Side-chain substitutions in a nanobody designed against a bacterial nucleotidyl transferase domain

The starting design was a 121-residue nanobody (VHH) modelled against a bacterial polymerase nucleotidyl transferase domain-containing protein. It sat mainly on the helices and loops near the C-terminal end of the target sequence, with CDR3 making much of the contact.

Target sequence: MKKKTQYISQLIRSYVNLIDPKSDVILYGSRARGDENKESDWDILILTDYPVDLQKERLFREKLYDLELETEEPFSIFIYPKIDWFSKQSITPFFNNVSREGIRI

Starting binder: QVQLQESGGGLVQPGGSLRLSCAASGFTSGYYSMSWVRQAPGEGREWVSSIVNEDVSTYYADSVKGRFTIARDNVKNTLYLLMDSLKSDDTAVYYCARKELYVGNGEWGYWGQGTQVTVSS

Predicted structure:
């Protein structure tokens, strides 16, 4: 993993920990594959042990928006409960791509 | 050489029970899910149940919840599907699948050849 990827990933994990330290955080896409360009998004998946309502989703997004501003790096964020991820999503191309290329940070 | 081999299918009457087995060999340790997926004649594949190895979490499709149980024997490296209260709608070929999780472009998806379950009177 590249030094920048390690650094930004540690920050993402730390900021998510302020909301839910038990959540899984998966980096996927070009930053996980290592074939990114300078303008590539950081593709972030957050998996929770509970249902995610609008209030909880907003908490994660607002915290990561703070980090996005601080680092000047563009983030793309999806948030799913683990029950949905490993059931309904588990047969989708998105699940397959994240499972194959993603890195748990 | 990795392999998944299903067994335990057969013909049963409605209300009957079966236990499917999926023997896994050649896999290294890691973070993975194992699943049962079924396919009825002329239909697409339908996810049935999954287990995730790290937290031993189990997940079920609504159509089988309360009737089917997924279990894993880590010593024998065998996945089971215990099927009770079988209905004609459960008739399908049942496949065992293993997906390596978050492997950073390693090899990841594996499937068995399937075992036939037929529920008819």
């Amino acid at each position: 993993m590249k030094k920048k990827t390690q650094y930004i990933s540690q920050l993402i994990r730390s900021y998510v920990n302020l909301i839910d330290p038990k959540s899984d955080v998966i980096l996927y896409g070009s930053r996980a594959r290592g074939d990114e360009n300078k303008e590539s998004d950081w593709d972030i998946l957050i998996l929770t042990d509970y249902p995610v309502d609008l209030q909880k989703e907003r908490l994660f997004r607002e915290k990561l928006y703070d980090l996005e501003l601080e680092t000047e790096e563009p983030f793309s964020i999806f948030i799913y409960p683990k029950i949905d991820w490993f059931s309904k999503q588990s047969i989708t191309p998105f699940f397959n791509n994240v499972s194959r290329e993603g890195i748990r940070i | 050489q990795v392999q998944l081999q299903e067994s335990g299918g057969g013909l049963v009457q409605p209300g009957g029970s079966l236990r499917l087995s999926c023997a896994a060999s050649g896999f290294t340790s890691g973070y993975y899910s194992m699943s049962w997926v079924r396919q009825a004649p002329g239909e697409g594949r339908e996810w049935v149940s999954s287990i995730v190895n790290e937290d031993v979490s189990t997940y079920y499709a609504d159509s089988v919840k309360g009737r089917f149980t997924i279990a894993r024997d880590n010593v024998k490296n065998t996945l089971y599907l215990l099927m009770d209260s079988l209905k004609s709608d459960d008739t399908a070929v049942y496949y065992c699948a293993r997906k390596e999780l978050y492997v950073g472009n390693g090899e990841w998806g594996y499937w068995g050849q399937g075992t036939q379950v037929t529920v008819s009177s």

Every structure and binding effect described here was computed, not measured. Residues are numbered sequentially along each chain, without an antibody numbering scheme.

In the binder's CDR3, Lys99 and Leu101 lay against target Phe95, Tyr102 reached target Ile26, Trp85 and Val98, and Trp108 rested on target Asn96 and Arg100. The binder's backbone from Tyr102 to Asn105 hydrogen bonded to the target's backbone at Ser99, Arg100 and Gly102. Binder Trp47, Val52 and Tyr59 together covered target Ile83, Phe86, Ser87 and Ile91, while binder Tyr31 and Glu54 met target Arg104. Each step made one substitution in the parent, meaning the best design up to that point.

In step 1, the binder bearing tryptophan 108 to alanine was predicted to perform like the parent, which was kept. The tryptophan had lain against target Asn96 and Arg100, whereas alanine reached only Arg100. In this parent, the ring's extra contact apparently added little.

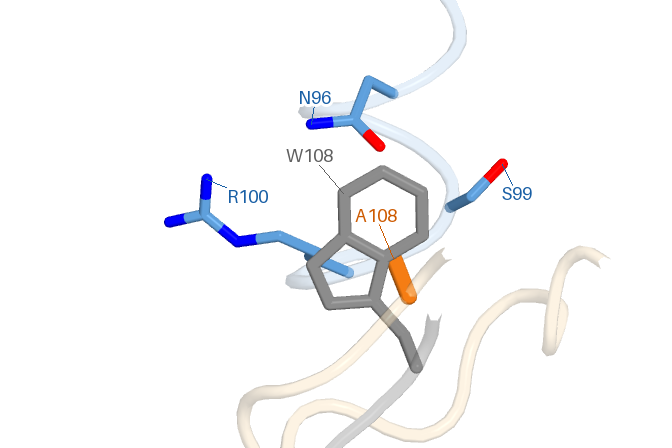
Binder tryptophan 108 to alanine near target Asn96, Ser99 and Arg100, with the old side chain in gray, the new one in orange and target residues in blue. In every panel, a dashed line is a polar contact in that particular model; some don't hold up in repeat predictions, and the text doesn't count them.

In step 2, asparagine 105 to glycine produced tighter predicted binding than the parent and was carried forward. Either residue made a backbone hydrogen bond to target Arg100, but with glycine present, binder Trp108 also touched target Ser99. Glycine allows backbone angles that other residues find costly, so it may have let CDR3 settle more comfortably.

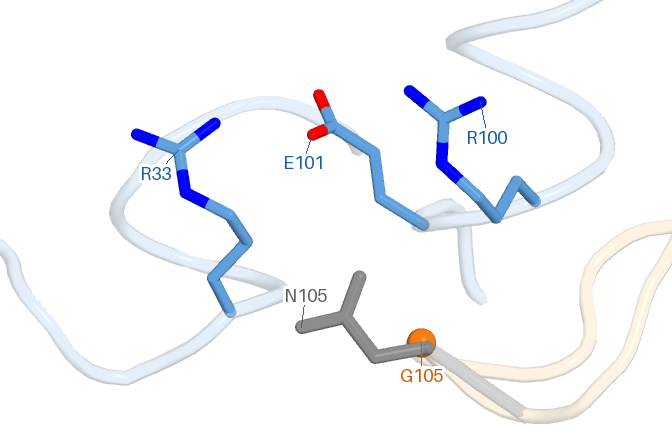
Binder asparagine 105 to glycine, with target Arg33, Arg100 and Glu101.

Step 3, glycine 104 to glutamine, left the nanobody a weaker binder in the prediction. Glutamine kept the backbone bond to target Arg100 and added contact with target Ile103, and binder Tyr102 now touched target Gly102. However, binder positions 103 and 104 both lost their backbone bonds to that glycine, which seems to have outweighed the new contacts.

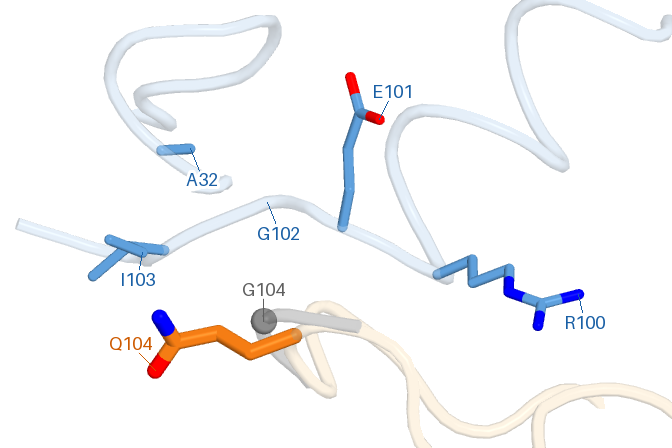
Binder glycine 104 to glutamine, with target Arg100, Gly102 and Ile103.

In step 4, the binder bearing glutamate 54 to histidine was predicted to underperform the parent. This CDR2 glutamate had formed a salt bridge with target Arg104, and histidine found no lasting contact. Lacking a negative charge, it was probably a poor partner for the arginine.

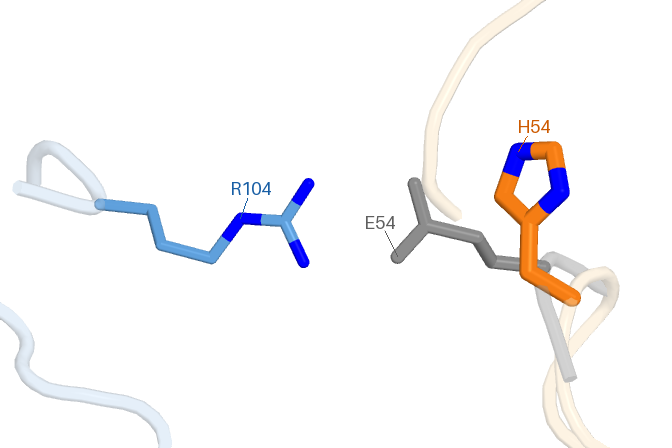
Binder glutamate 54 to histidine, with target Arg104.

In step 5, serine 33 to valine produced much tighter computed binding than the parent, and this variant became the new parent. The CDR1 serine had made no consistent contact, but valine sat against target Phe95. A branched nonpolar side chain suits an aromatic ring, and it likely extended the hydrophobic patch that binder Leu101 already formed there. Binder Trp108 also gained a hydrogen bond to target Ser99, which may have contributed.

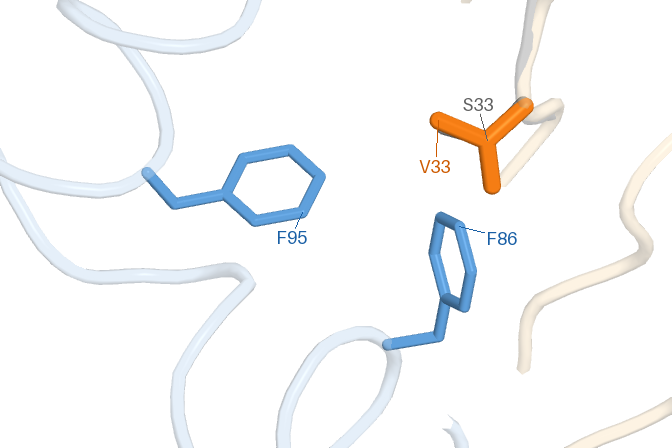
Binder serine 33 to valine, with target Phe86 and Phe95.

Step 6, tryptophan 108 to serine, left a weaker predicted binder. By now the tryptophan lay across target Asn96, Ser99 and Arg100 and hydrogen bonded to Ser99. Serine retained only the Arg100 contact, presumably being too short to span that stretch of helix.

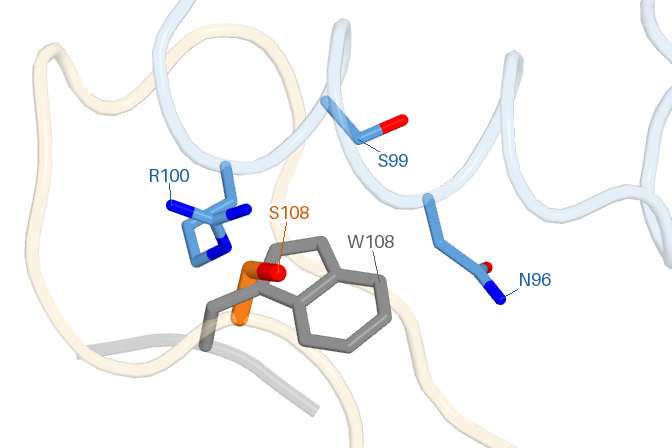
Binder tryptophan 108 to serine, with target Asn96, Ser99 and Arg100.

In step 7, the binder bearing tryptophan 108 to alanine fell far short of the parent in the prediction. As in step 1, alanine touched only target Arg100, but this time the substitution also removed the contact and hydrogen bond with target Ser99. The tryptophan seems to have grown in value after the substitutions at binder positions 105 and 33. A neutral result in one parent need not hold in another.

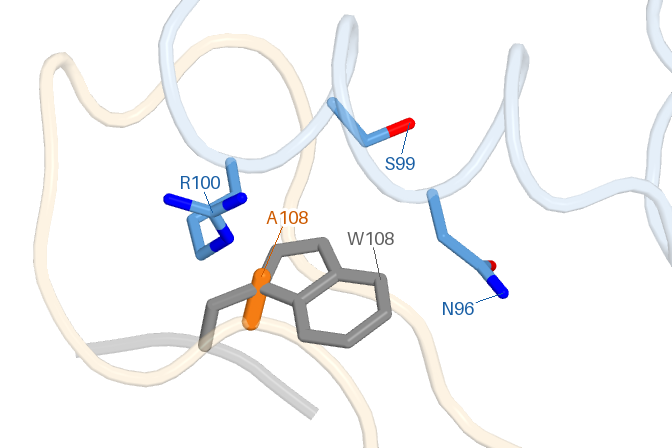
Binder tryptophan 108 to alanine, with target Asn96, Ser99 and Arg100.

In step 8, glycine 104 to histidine produced much looser modelled binding than the parent. Histidine held on to target Arg100, hydrogen bonded to the backbone of target Ala32 and leaned on target Ile103. In exchange it gave up the backbone bond to target Gly102, and binder Trp108 lost its hydrogen bond to target Ser99. Making room for the ring may have shifted the loop.

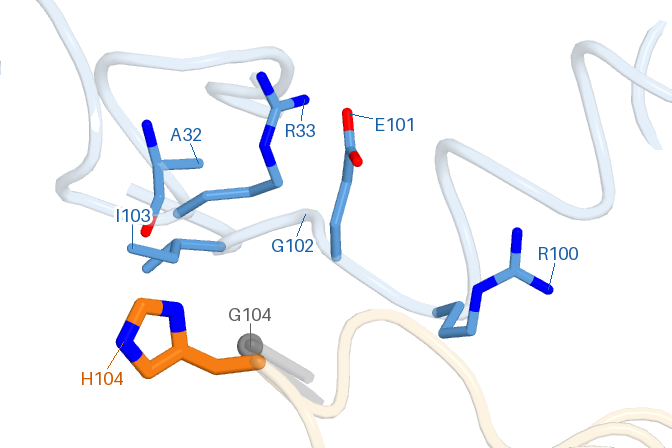
Binder glycine 104 to histidine, with target Ala32, Arg100, Gly102 and Ile103.

Step 9, glutamate 54 to aspartate, left the design a weaker binder by prediction. The salt bridge to target Arg104 disappeared, and nothing stable replaced it. Aspartate carries the same charge on a side chain one methylene shorter, so reach appeared to matter as well as charge.

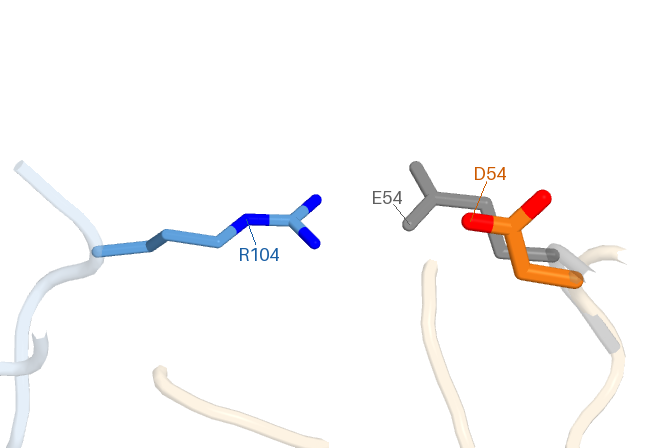
Binder glutamate 54 to aspartate, with target Arg104.

In step 10, the binder bearing valine 103 to histidine was computed to perform about like the parent, so valine stayed. Histidine kept the backbone bond to target Gly102 but lost the one to target Ser99 and the contact with target Arg100. Binder Gly104 also lost its bond to that arginine. The contacts did not explain why these losses cost so little.

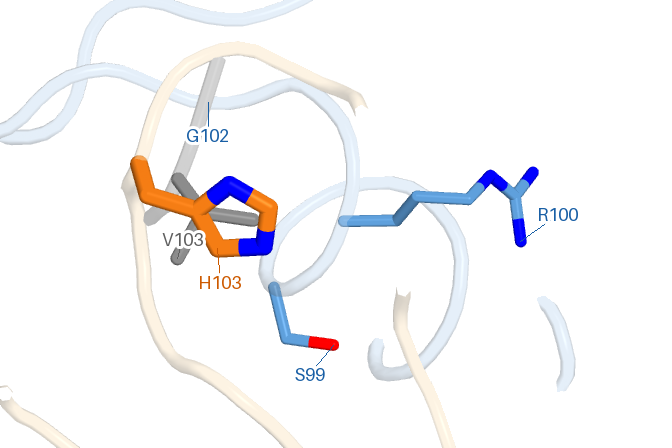
Binder valine 103 to histidine, with target Ser99, Arg100 and Gly102.

In step 11, tyrosine 31 to asparagine produced tighter predicted binding and was adopted into the parent. The CDR1 tyrosine had rested against target Arg104, which asparagine only grazed. Less contact does not by itself explain a gain, though a bulky ring may have crowded the arginine that binder Glu54 paired with.

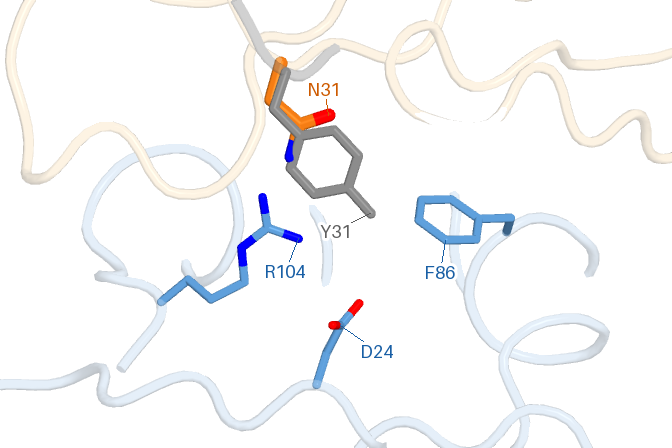
Binder tyrosine 31 to asparagine, with target Asp24, Phe86 and Arg104.

Step 12, tyrosine 102 to asparagine, left a far weaker predicted binder. The tyrosine had nestled among target Ile26, Val98, Ser99, Ile103 and Arg104, with a hydrogen bond to target Trp85 and a backbone bond to target Ser99. The variant could not be placed reliably on the target, so its contacts were unknown. The tyrosine probably served as an anchor, filling a largely nonpolar site that a small amide could not.

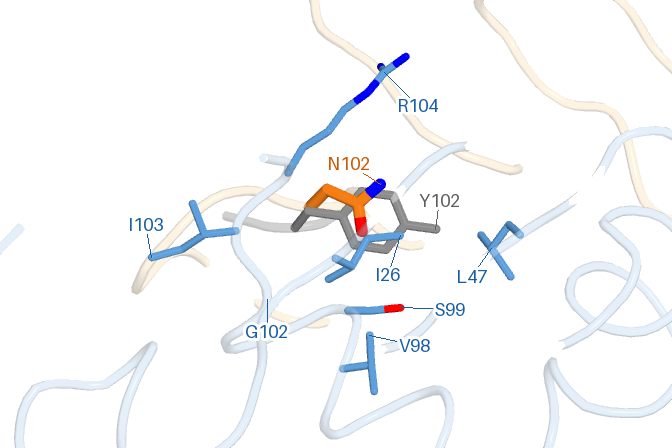
Binder tyrosine 102 to asparagine, with target Ile26, Val98, Ser99, Ile103 and Arg104.

In step 13, the binder bearing glycine 104 to tyrosine was predicted to underperform the parent by a wide margin. The ring met target Arg33 and Glu101, but the position lost its backbone bonds to target Arg100 and Gly102. Binder Val103 also let go of those same residues, and binder Gly105 lost its bond to target Arg100. The large side chain appeared to pry this part of CDR3 away from the target's backbone.

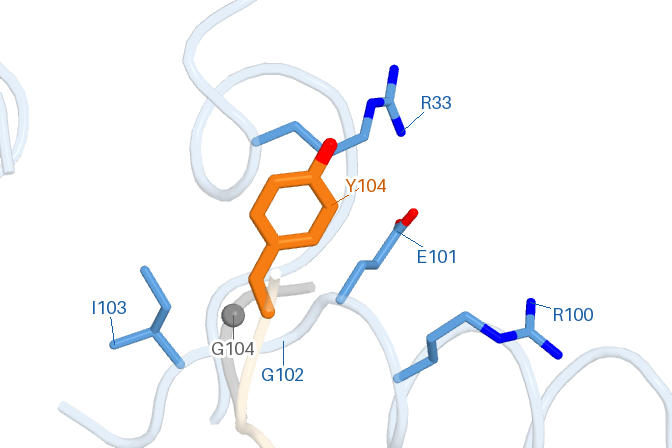
Binder glycine 104 to tyrosine, with target Arg33, Arg100, Glu101 and Gly102.

In step 14, glutamate 54 to tyrosine produced looser computed binding than the parent. Tyrosine traded the salt bridge with target Arg104 for a hydrogen bond to target Asp24. As with histidine and aspartate, losing the charge pair was the likely cost, and the new bond did not appear to repay it.

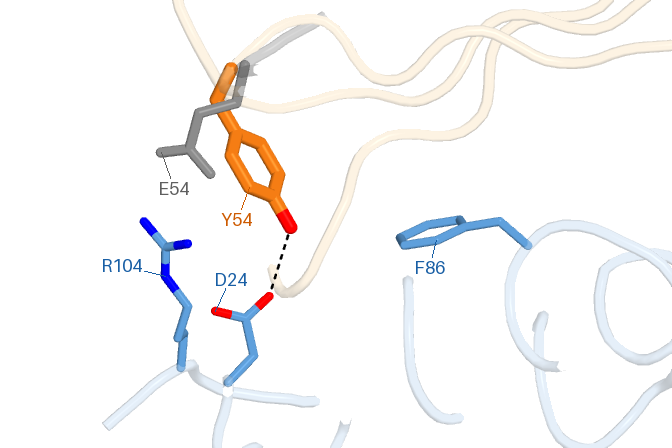
Binder glutamate 54 to tyrosine, with target Asp24, Phe86 and Arg104.

Step 15, asparagine 31 to tryptophan, left the nanobody a much weaker binder in the model. Tryptophan pressed against target Asp24 and Arg104, where asparagine had made hardly any contact. Both aromatics at this position fared worse than asparagine, suggesting that these charged target residues were better left open to water than covered by a ring.

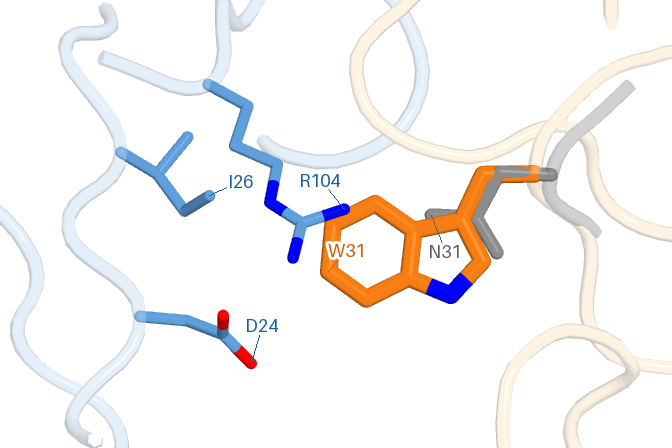
Binder asparagine 31 to tryptophan, with target Asp24, Ile26 and Arg104.

In step 16, the binder bearing glycine 104 to asparagine was predicted to perform like the parent, and glycine was retained. Like histidine, asparagine bonded to the backbone of target Ala32 and touched target Ile103, yet it preserved the backbone bonds to both target Arg100 and Gly102. Glutamine, histidine and tyrosine had each broken the Gly102 bond, so a side chain here seemed tolerable as long as that pairing survived.

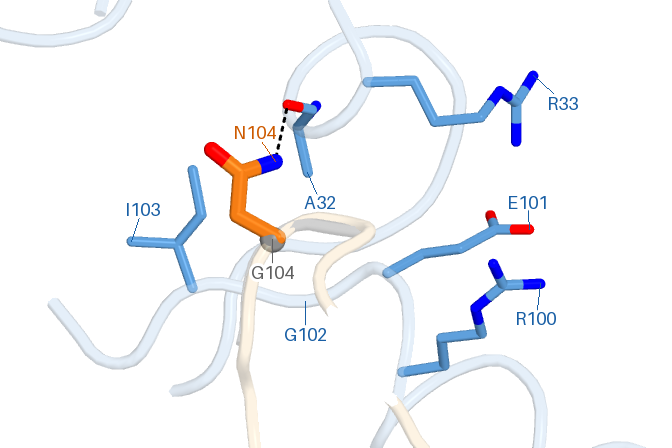
Binder glycine 104 to asparagine, with target Ala32, Arg100, Gly102 and Ile103.

In step 17, tryptophan 108 to glutamate produced far looser predicted binding than the parent. Glutamate only brushed target Asn96 and Arg100 and lost target Ser99 altogether. No salt bridge formed despite the nearby arginine, which suggested that this site rewarded the broad indole ring more than an opposite charge.

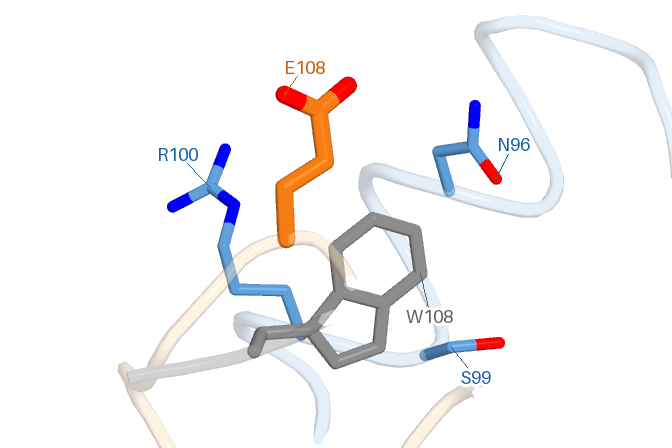
Binder tryptophan 108 to glutamate, with target Asn96, Ser99 and Arg100.

The best design overall combined asparagine 105 to glycine, serine 33 to valine and tyrosine 31 to asparagine. It was predicted to bind far better than the starting design, and its interface was modelled with confidence.

Final binder: QVQLQESGGGLVQPGGSLRLSCAASGFTSGNYVMSWVRQAPGEGREWVSSIVNEDVSTYYADSVKGRFTIARDNVKNTLYLLMDSLKSDDTAVYYCARKELYVGGGEWGYWGQGTQVTVSS

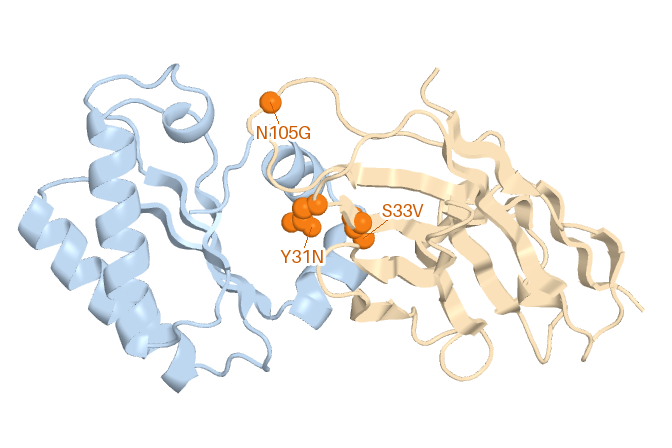
The whole final complex, with the target in pale blue, the binder in pale orange and the side chains that differ from the start as orange spheres.

For this target, the predictions favored a CDR3 anchored by large aromatics: binder Tyr102 in the site around target Ile26, Trp85 and Val98, and, in the improved parents, binder Trp108 across target Asn96, Ser99 and Arg100. Between those anchors they favored a loop able to pair with the target's backbone, with glycine or asparagine at binder position 104 and glycine at 105. Binder position 103 accepted valine or histidine.

Outside CDR3, they favored a small hydrophobic side chain at binder position 33, where valine touched both target Phe86 and Phe95 in the final complex. They also favored glutamate at binder position 54 to reach target Arg104, and a small polar residue at binder position 31. Binder Trp47, Val52, Tyr59, Lys99 and Leu101 made up the rest of the interface but were never varied, so their preferences remained untested. The changes to avoid, according to the predictions, were shrinking either aromatic anchor, shortening or neutralizing the binder's Glu54, placing an aromatic ring at its position 31, and gaining side-chain contacts at its position 104 at the expense of backbone hydrogen bonds.